The target was the addiction module antitoxin RelB from Geomonas: MGLLDQLRETARSQHDAVGLPAWLVEDILALCAAPSLTEGRTELLGLLLRQVEEFDSYAGAGCFGDSVSAATIEGTLNRLRGH

The starting nanobody, numbered sequentially along its chain, was: QVQLQESGGGLVQAGGSLRLSCAASGTIRPINIGGWYRQAPGKERELVASIFRLGRTRYADSVKGRFTISRDNAKNTVYLQMNSLKPEDTAVYYCAVRLTRATRDTPLVVYWGQGTQVTVSS

Here is the predicted structure of the unmutated complex.
């Protein structure tokens, strides 16, 4: 399965299982449909995928401080969109 | 009620191996994040390893390359394989988990195990 396919499936799964926000899922799906934003960006897309996989809606709230917040994921998206 | 069953600790010689288990029971909700903290006497508790719902793992620098965290989703269980153990790994190891949500309004609290002593002798 390709990296963009993994991103799409993972974002949807994390929404259902752990509450990844719907607006963030929509933004990730839109990114995956925009070759001009993703072509040649394998390292940054790989980071985005890892961050989505490590998302926790309570990131930064004490326990499991190595989990990823929605704000961190949005930051990586912004790098892809305007970087 | 959610309960965590820990097992696998004990006494081992330096260079040896142990495997810790942590099973979540009393729920059908899968583990979202599972992991182990450890605390040695006189020291602060530290996160040793964590594993996320989709299989990604993270490790403290002090255990990278020696410890491996894994999960068995059918048993709702996480495992910590500890190889090449050193005396400085001696601590009480606590399993901690956060489960997935059942509904949008499910509170996502952390559940803690009772602690398992690991002692590594010279």
């Amino acid at each position: 399965m390709g990296l963009l396919d993994q991103l799409r499936e993972t974002a949807r799964s994390q929404h259902d299982a752990v509450g990844l926000p719907a607006w963030l899922v929509e933004d990730i799906l839109a990114l995956c449909a925009a070759p001009s934003l993703t072509e040649g960006r394998t390292e940054l897309l790989g980071l985005l995928l890892r961050q989505v996989e490590e998302f926790d809606s309570y990131a930064g709230a004490g326990c499991f401080g190595d989990s990823v917040s929605a704000a961190t994921i949005e930051g990586t998206l912004n790098r892809l969109r305007g970087h | 009620q959610v309960q965590l069953q820990e097992s696998g600790g004990g006494l081992v010689q330096a260079g040896g191996s142990l495997r810790l288990s942590c099973a979540a029971s009393g729920t059908i909700r899968p583990i979202n994040i599972g992991g182990w903290y450890r605390q040695a006497p006189g020291k602060e508790r530290e996160l040793v390893a964590s594993i996320f719902r989709l299989g990604r793992t993270r490790y403290a620098d002090s255990v990278k390359g020696r410890f491996t965290i894994s999960r068995d989703n059918a048993k709702n269980t996480v495992y910590l394989q500890m190889n090449s153990l050193k005396p400085e790994d001696t601590a009480v190891y606590y399993c901690a988990v956060r489960l997935t949500r059942a509904t949008r309004d499910t509170p996502l609290v952390v559940y803690w195990g009772q602690g398992t002593q690991v002692t590594v002798s010279s």

All structures and effects described here were computed, and none has been confirmed by experiment.

## Mutant 1: V110I

Predicted affinity for V110I was essentially unaltered, so the starting design remained the baseline, the best design so far. Val110, in the binder's CDR3, rested against Cys63 and Phe64 in a target loop. Isoleucine touched the same pair, and its extra carbon apparently added little.

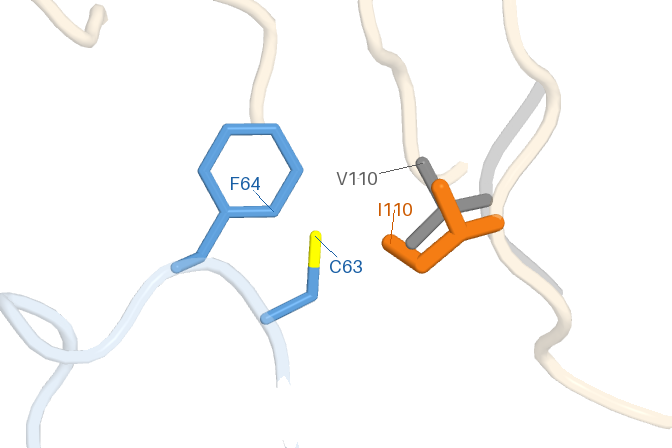
V110I beside target Cys63 and Phe64, with the old side chain in gray, the new one in orange and target residues in blue. Here and below, any dashes link polar atoms that lie close in one sampled model; the text follows the consensus of the predictions, so the two can differ.

## Mutant 2: G34P+S50R

Basically, G34P+S50R pushed predicted binding far downward, leaving no reliable pose. Gly34 in CDR1 had grazed target Phe64, and Ser50 in CDR2 had hydrogen-bonded to target Asp66. Arginine might seem a natural partner for aspartate, but it needs much more room than serine, and proline restricts the backbone. Either could have been responsible.

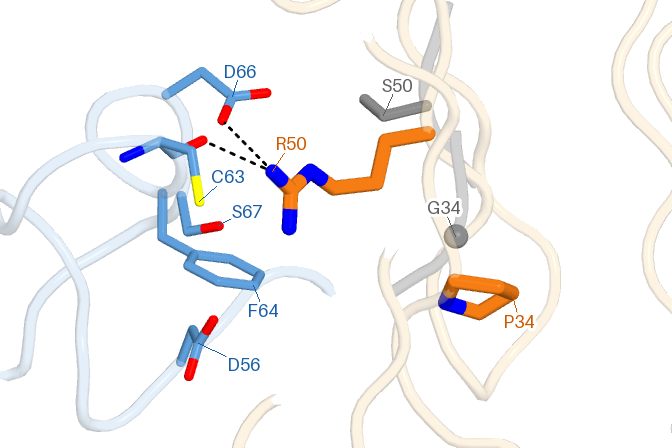
G34P+S50R near target Asp56, Cys63, Phe64, Asp66 and Ser67.

## Mutant 3: F52L

The prediction classed F52L as affinity-reducing. The ring of Phe52 in CDR2 had spanned target Glu54, Asp66 and Ser67, whereas leucine reached only Glu54. Hydrogen bonds from binder Tyr37 and Ser50 to the target loop also disappeared. A broad, flat side chain probably held helix and loop against the binder better than a smaller, branched one.

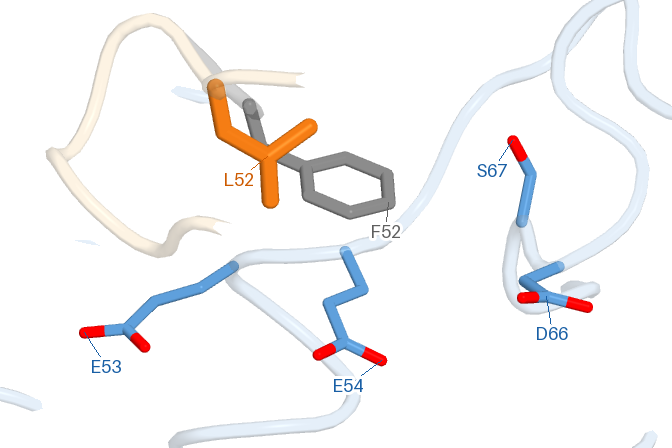
F52L with target Glu53, Glu54, Asp66 and Ser67.

## Mutant 4: L54H+R98Y

For L54H+R98Y, predicted binding deteriorated. His54 in CDR2 lay against target Glu53, just as leucine had. In CDR3, Tyr98 gave up arginine's salt bridge to target Asp56, while adding contact with Phe64 and a hydrogen bond to the Ser57 backbone. Binder Ser50 and Arg53 also lost hydrogen bonds. The polar losses may have outweighed the gains, though neither mutation could be blamed individually.

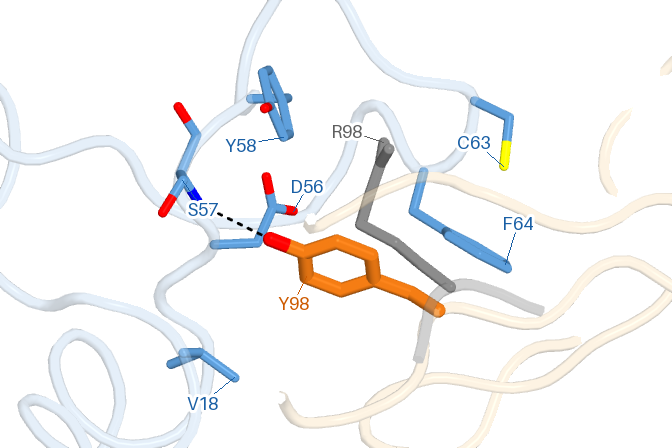
R98Y among target Val18, Asp56, Ser57, Tyr58, Cys63 and Phe64.

## Mutant 5: V97P

Compared with the baseline, V97P was predicted to be a much weaker binder, with no dependable pose. Val97, at the base of CDR3, had only brushed target Phe64, so lost contact explained little. Proline lacks a backbone NH and may have distorted the strand leading into CDR3.

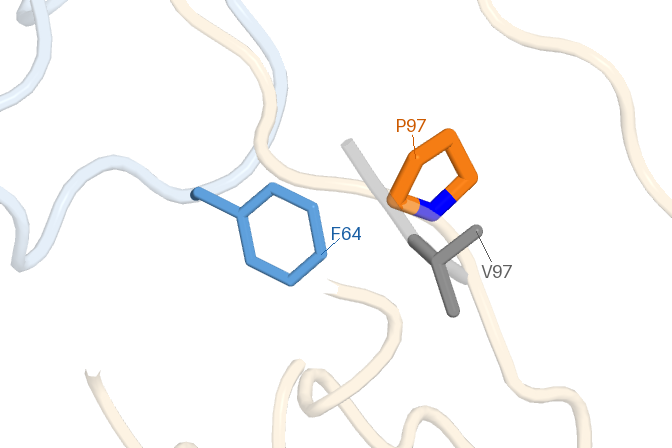
V97P laid onto the earlier design's pose, near target Phe64.

## Mutant 6: L54F

Predicted affinity improved with L54F, which became the baseline. Leucine at this CDR2 position had touched only target Glu53. Phenylalanine kept that contact and extended to Thr10 and Gln14 on another helical stretch. Those residues are polar, but their side-chain carbons offer a surface for a ring to lie on, and covering more of it likely helped.

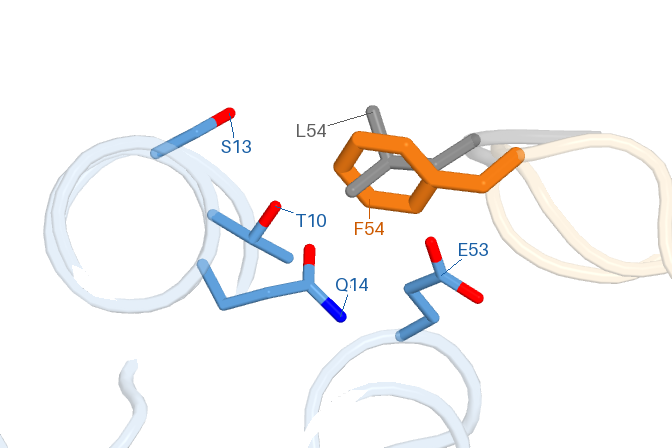
L54F with target Thr10, Ser13, Gln14 and Glu53.

## Mutant 7: R98P+L108F

R98P+L108F sent predicted binding sharply downward, and no trustworthy pose emerged. Both positions were in CDR3, where Arg98 had paired with target Asp56 and Leu108 had nestled against target Val18 and Tyr58. Proline removed the charge and constrained the backbone, while phenylalanine added bulk. Their effects could not be separated.

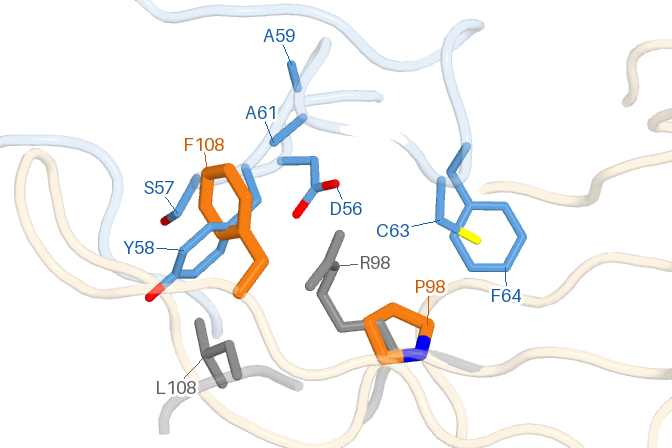
R98P+L108F laid onto the earlier design's pose, with target residues including Asp56, Tyr58 and Phe64.

## Mutant 8: R58K+V109E

R58K+V109E came out as affinity-enhancing in the prediction, and both mutations were carried forward. Lys58 in CDR2 did what arginine had done, forming a salt bridge to target Glu54 and a hydrogen bond to the Asp66 backbone. A positive charge suited this acidic spot either way. Position 109 in CDR3 made no consistent target contact before or after, so the contacts did not explain the gain.

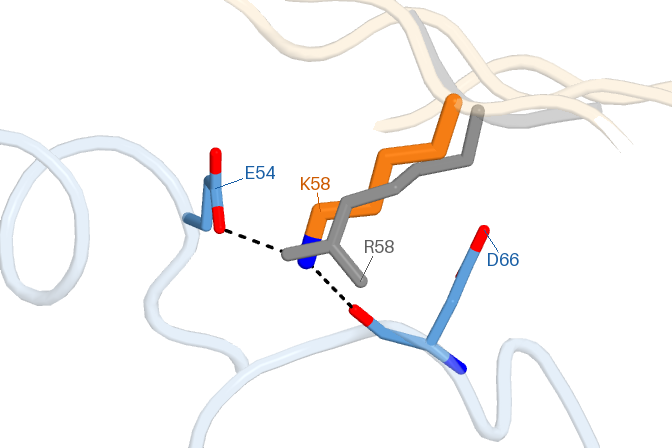
R58K with target Glu54 and Asp66.

## Mutant 9: G35M

With G35M, modelled binding to the target improved, and the mutation joined the baseline. Gly35 in CDR1 had hardly reached target Phe64, but methionine settled against its ring. Binder Leu47 gained contact with target Gly65, while binder Ala96 lost touch with Phe64. The flexible, hydrophobic side chain plausibly filled space that glycine had left empty.

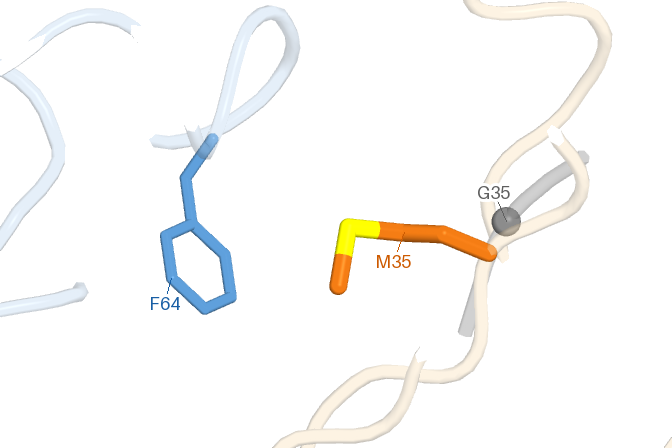
G35M next to target Phe64.

## Mutant 10: R98V+T100V+V110I

R98V+T100V+V110I was predicted to bind far more weakly than the baseline, and the pose shifted. Val98 lost the salt bridge to target Asp56 and only skimmed Ala61. Val100 stayed against target Ala17, as threonine had, while position 110 moved from target Phe64 to Tyr58 and Ala61. Binder Ile33 and Met35 also let go of Phe64. With three CDR3 mutations at once, the cause was unclear.

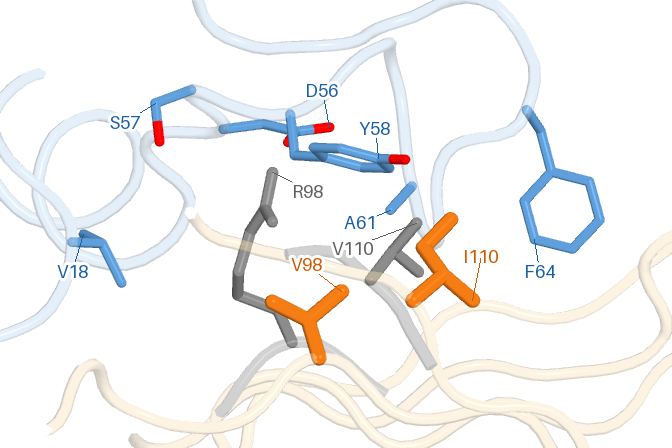
R98V and V110I with target Val18, Asp56, Ser57, Tyr58, Ala61 and Phe64.

## Mutant 11: R98V

Predicted affinity was compromised by R98V alone. The binder adopted a different pose, with Val98 against target Ala30 and Ala33, in place of arginine's contacts with Asp56 and Phe64. In this baseline, the long, charged side chain seemed to help hold the binder in position.

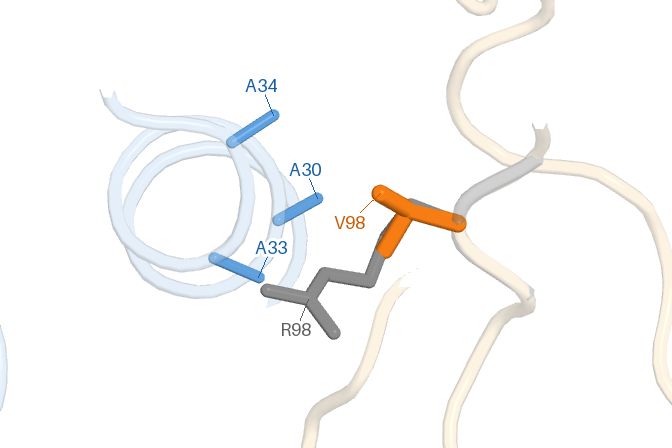
R98V with the old binder laid onto the new pose, near target Ala30, Ala33 and Ala34.

## Mutant 12: R98V+T100V

In the model, R98V+T100V drove binding steeply downward. The pose shifted, putting Val98 on target Tyr58 and moving binder Met35 from target Phe64 to Ala61 and Gly62. Val100 still touched target Ala17. The drop was larger than for R98V alone, which pointed to a cost from T100V. Valine and threonine are similar in shape, so the missing hydroxyl may have mattered.

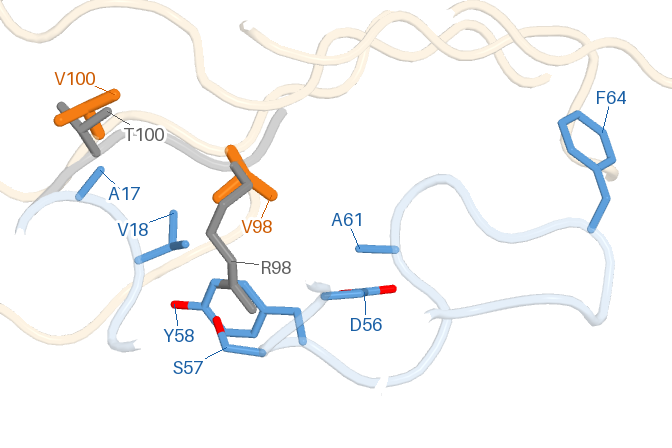
R98V+T100V with target residues including Ala17, Asp56, Tyr58 and Phe64.

## Mutant 13: F52D+R56N+K58V

The prediction rated F52D+R56N+K58V strongly affinity-reducing and gave no credible pose. In CDR2, Arg56 and Lys58 had both formed salt bridges to target Glu54, and Phe52 had covered Glu54, Asp66 and Ser67. The mutant removed both positive charges and put a negative one in place of the ring. Repulsion from this acidic patch was a likely contributor.

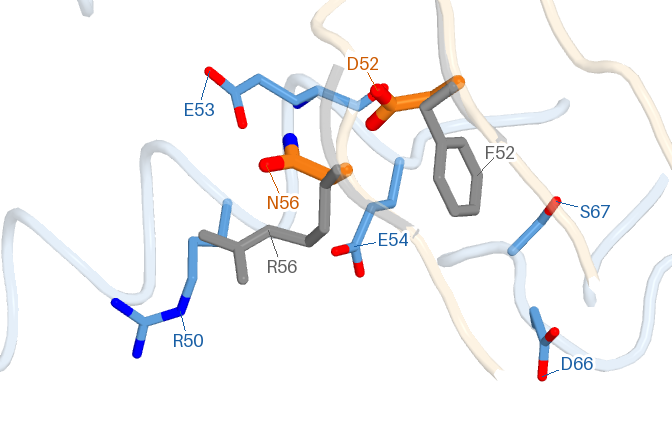
F52D and R56N laid onto the earlier design's pose, with target Arg50, Glu53, Glu54, Asp66 and Ser67.

## Mutant 14: T100L

For T100L, predicted binding deteriorated badly. Leucine still touched target Ala17, but neighboring binder Arg101 lost its packing against target Asp16, and binder Ile33 and Leu47 lost contacts with the target loop. Both hydrophobic replacements for Thr100 had now fared poorly. Its small, polar side chain may have helped shape CDR3, although it showed no hydrogen bond to the target.

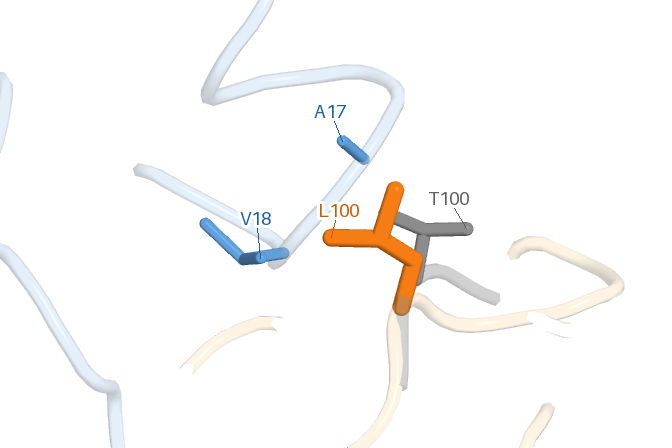
T100L beside target Ala17 and Val18.

## Mutant 15: Y59H+R98V+V110L

Y59H+R98V+V110L was predicted to be a stronger binder than the baseline and replaced it. The pose shifted, with Val98 and Leu110 both leaving target Phe64 for Tyr58, at the cost of the salt bridge to Asp56. In CDR1, Asn32 gained a hydrogen bond to target Ser57, and Ile33 and Met35 moved onto Ala61. His59 in CDR2 just brushed target Phe64, where tyrosine had made no lasting contact.

Because R98V had hurt on its own, the gain depended on one or both accompanying mutations. Valine and leucine may together have made a good hydrophobic seat for the target's Tyr58 ring.

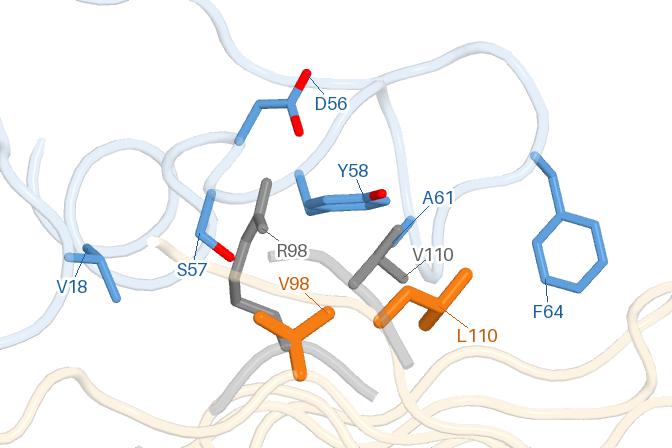
R98V and V110L with target Val18, Asp56, Ser57, Tyr58, Ala61 and Phe64.

## Mutant 16: R104W+L110V

Predicted affinity was severely compromised by R104W+L110V, and no convincing pose remained. In CDR3, tryptophan could not replace the salt bridge from Arg104 to target Asp16, and valine shortened the side chain that had reached target Tyr58. Valine had served at 110 alongside Arg98, but might have been too small alongside Val98. Either mutation could have caused the drop.

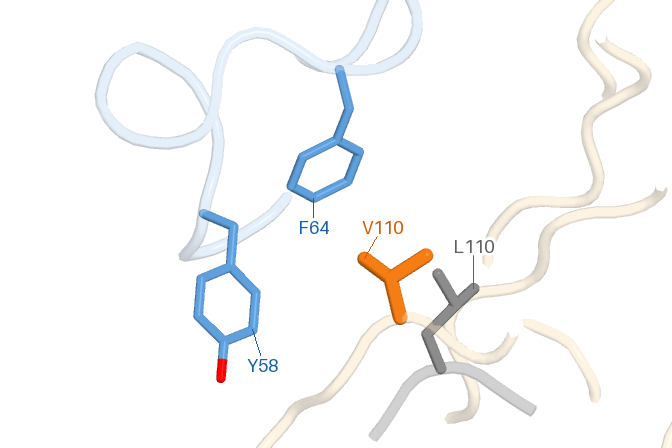
L110V with target Tyr58 and Phe64.

## Mutant 17: F54H+R101N+R104H

F54H+R101N+R104H pulled predicted binding far downward and produced a different pose. His54 held none of phenylalanine's target contacts. Arg101 in CDR3 had hydrogen-bonded to the backbone of target His15, Asp16 and Ala17, whereas Asn101 made a backbone hydrogen bond with Glu26. His104 lost the salt bridge to target Asp16 and only grazed Arg12. Weakening CDR2 and CDR3 together probably released this helical stretch.

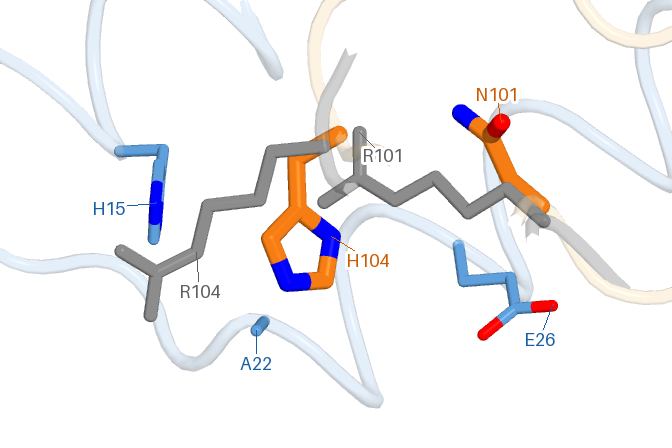
R101N and R104H with the old binder laid onto the new pose, near target His15, Ala22 and Glu26.

## Mutant 18: R53G+F54G

R53G+F54G fell into the affinity-reducing class in the prediction, again with a different pose. In CDR2, Arg53 had hydrogen-bonded to target Ser13 and Gln14, and Phe54 had lain across Thr10, Gln14 and Glu53. Neither glycine kept a stable contact. Losing both side chains, and perhaps loosening the loop, likely cost CDR2 its grip.

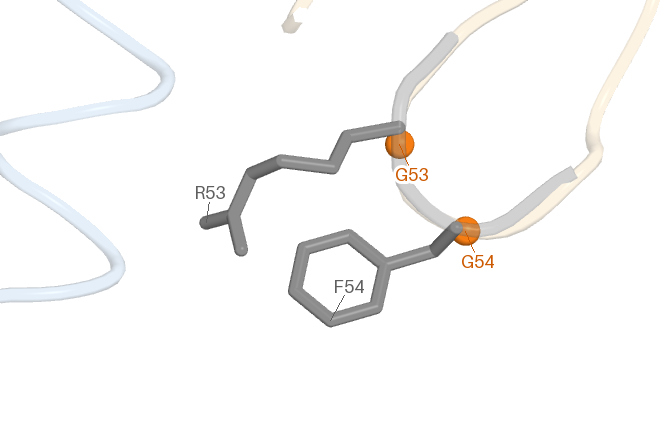
R53G+F54G with the old binder laid onto the new pose and no target residue close enough to draw.

## What the target wants

The best design overall was mutant 15, carrying G35M, L54F, R58K, Y59H, R98V, V109E and V110L. It was predicted to bind far better than the starting nanobody, with a confidently modelled interface.

Its sequence was: QVQLQESGGGLVQAGGSLRLSCAASGTIRPINIGMWYRQAPGKERELVASIFRFGRTKHADSVKGRFTISRDNAKNTVYLQMNSLKPEDTAVYYCAVVLTRATRDTPLELYWGQGTQVTVSS

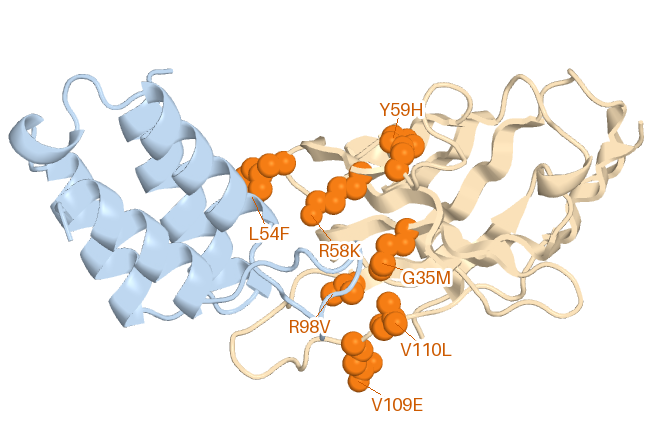
The final complex, with the target in pale blue, the binder in pale orange and side chains that differ from the start as orange spheres.

In CDR2, the predictions favored aromatic rings at 52 and 54, with Phe52 on target Glu54 and Gly62, and Phe54 on target Thr10, Gln14 and Glu53. Positive charges at binder positions 56 and 58 complemented target Glu54, with Lys58 also pairing with Asp66.

Along the target's helical stretch from Ser13 to Ala17, the favored designs kept binder Arg53 and Arg101 for hydrogen bonds, Arg104 for a salt bridge to Asp16, and a small, polar Thr100. The arginines were only replaced in combinations, so their individual importance remained uncertain.

Against the target's loop, the predictions favored hydrophobic side chains, with binder Met35 on Ala61 and Gly62, and binder Val98 and Leu110 on Tyr58. Valine at 98 paid off only in the company of Leu110 and His59, and arginine otherwise did better.

The predictions argued against leucine at 52, hydrophobic replacements at 100, and stripping CDR2 of its rings and positive charges. They also disfavored proline, since every mutant that introduced one, at 34, 97 or 98, lost a reliable pose.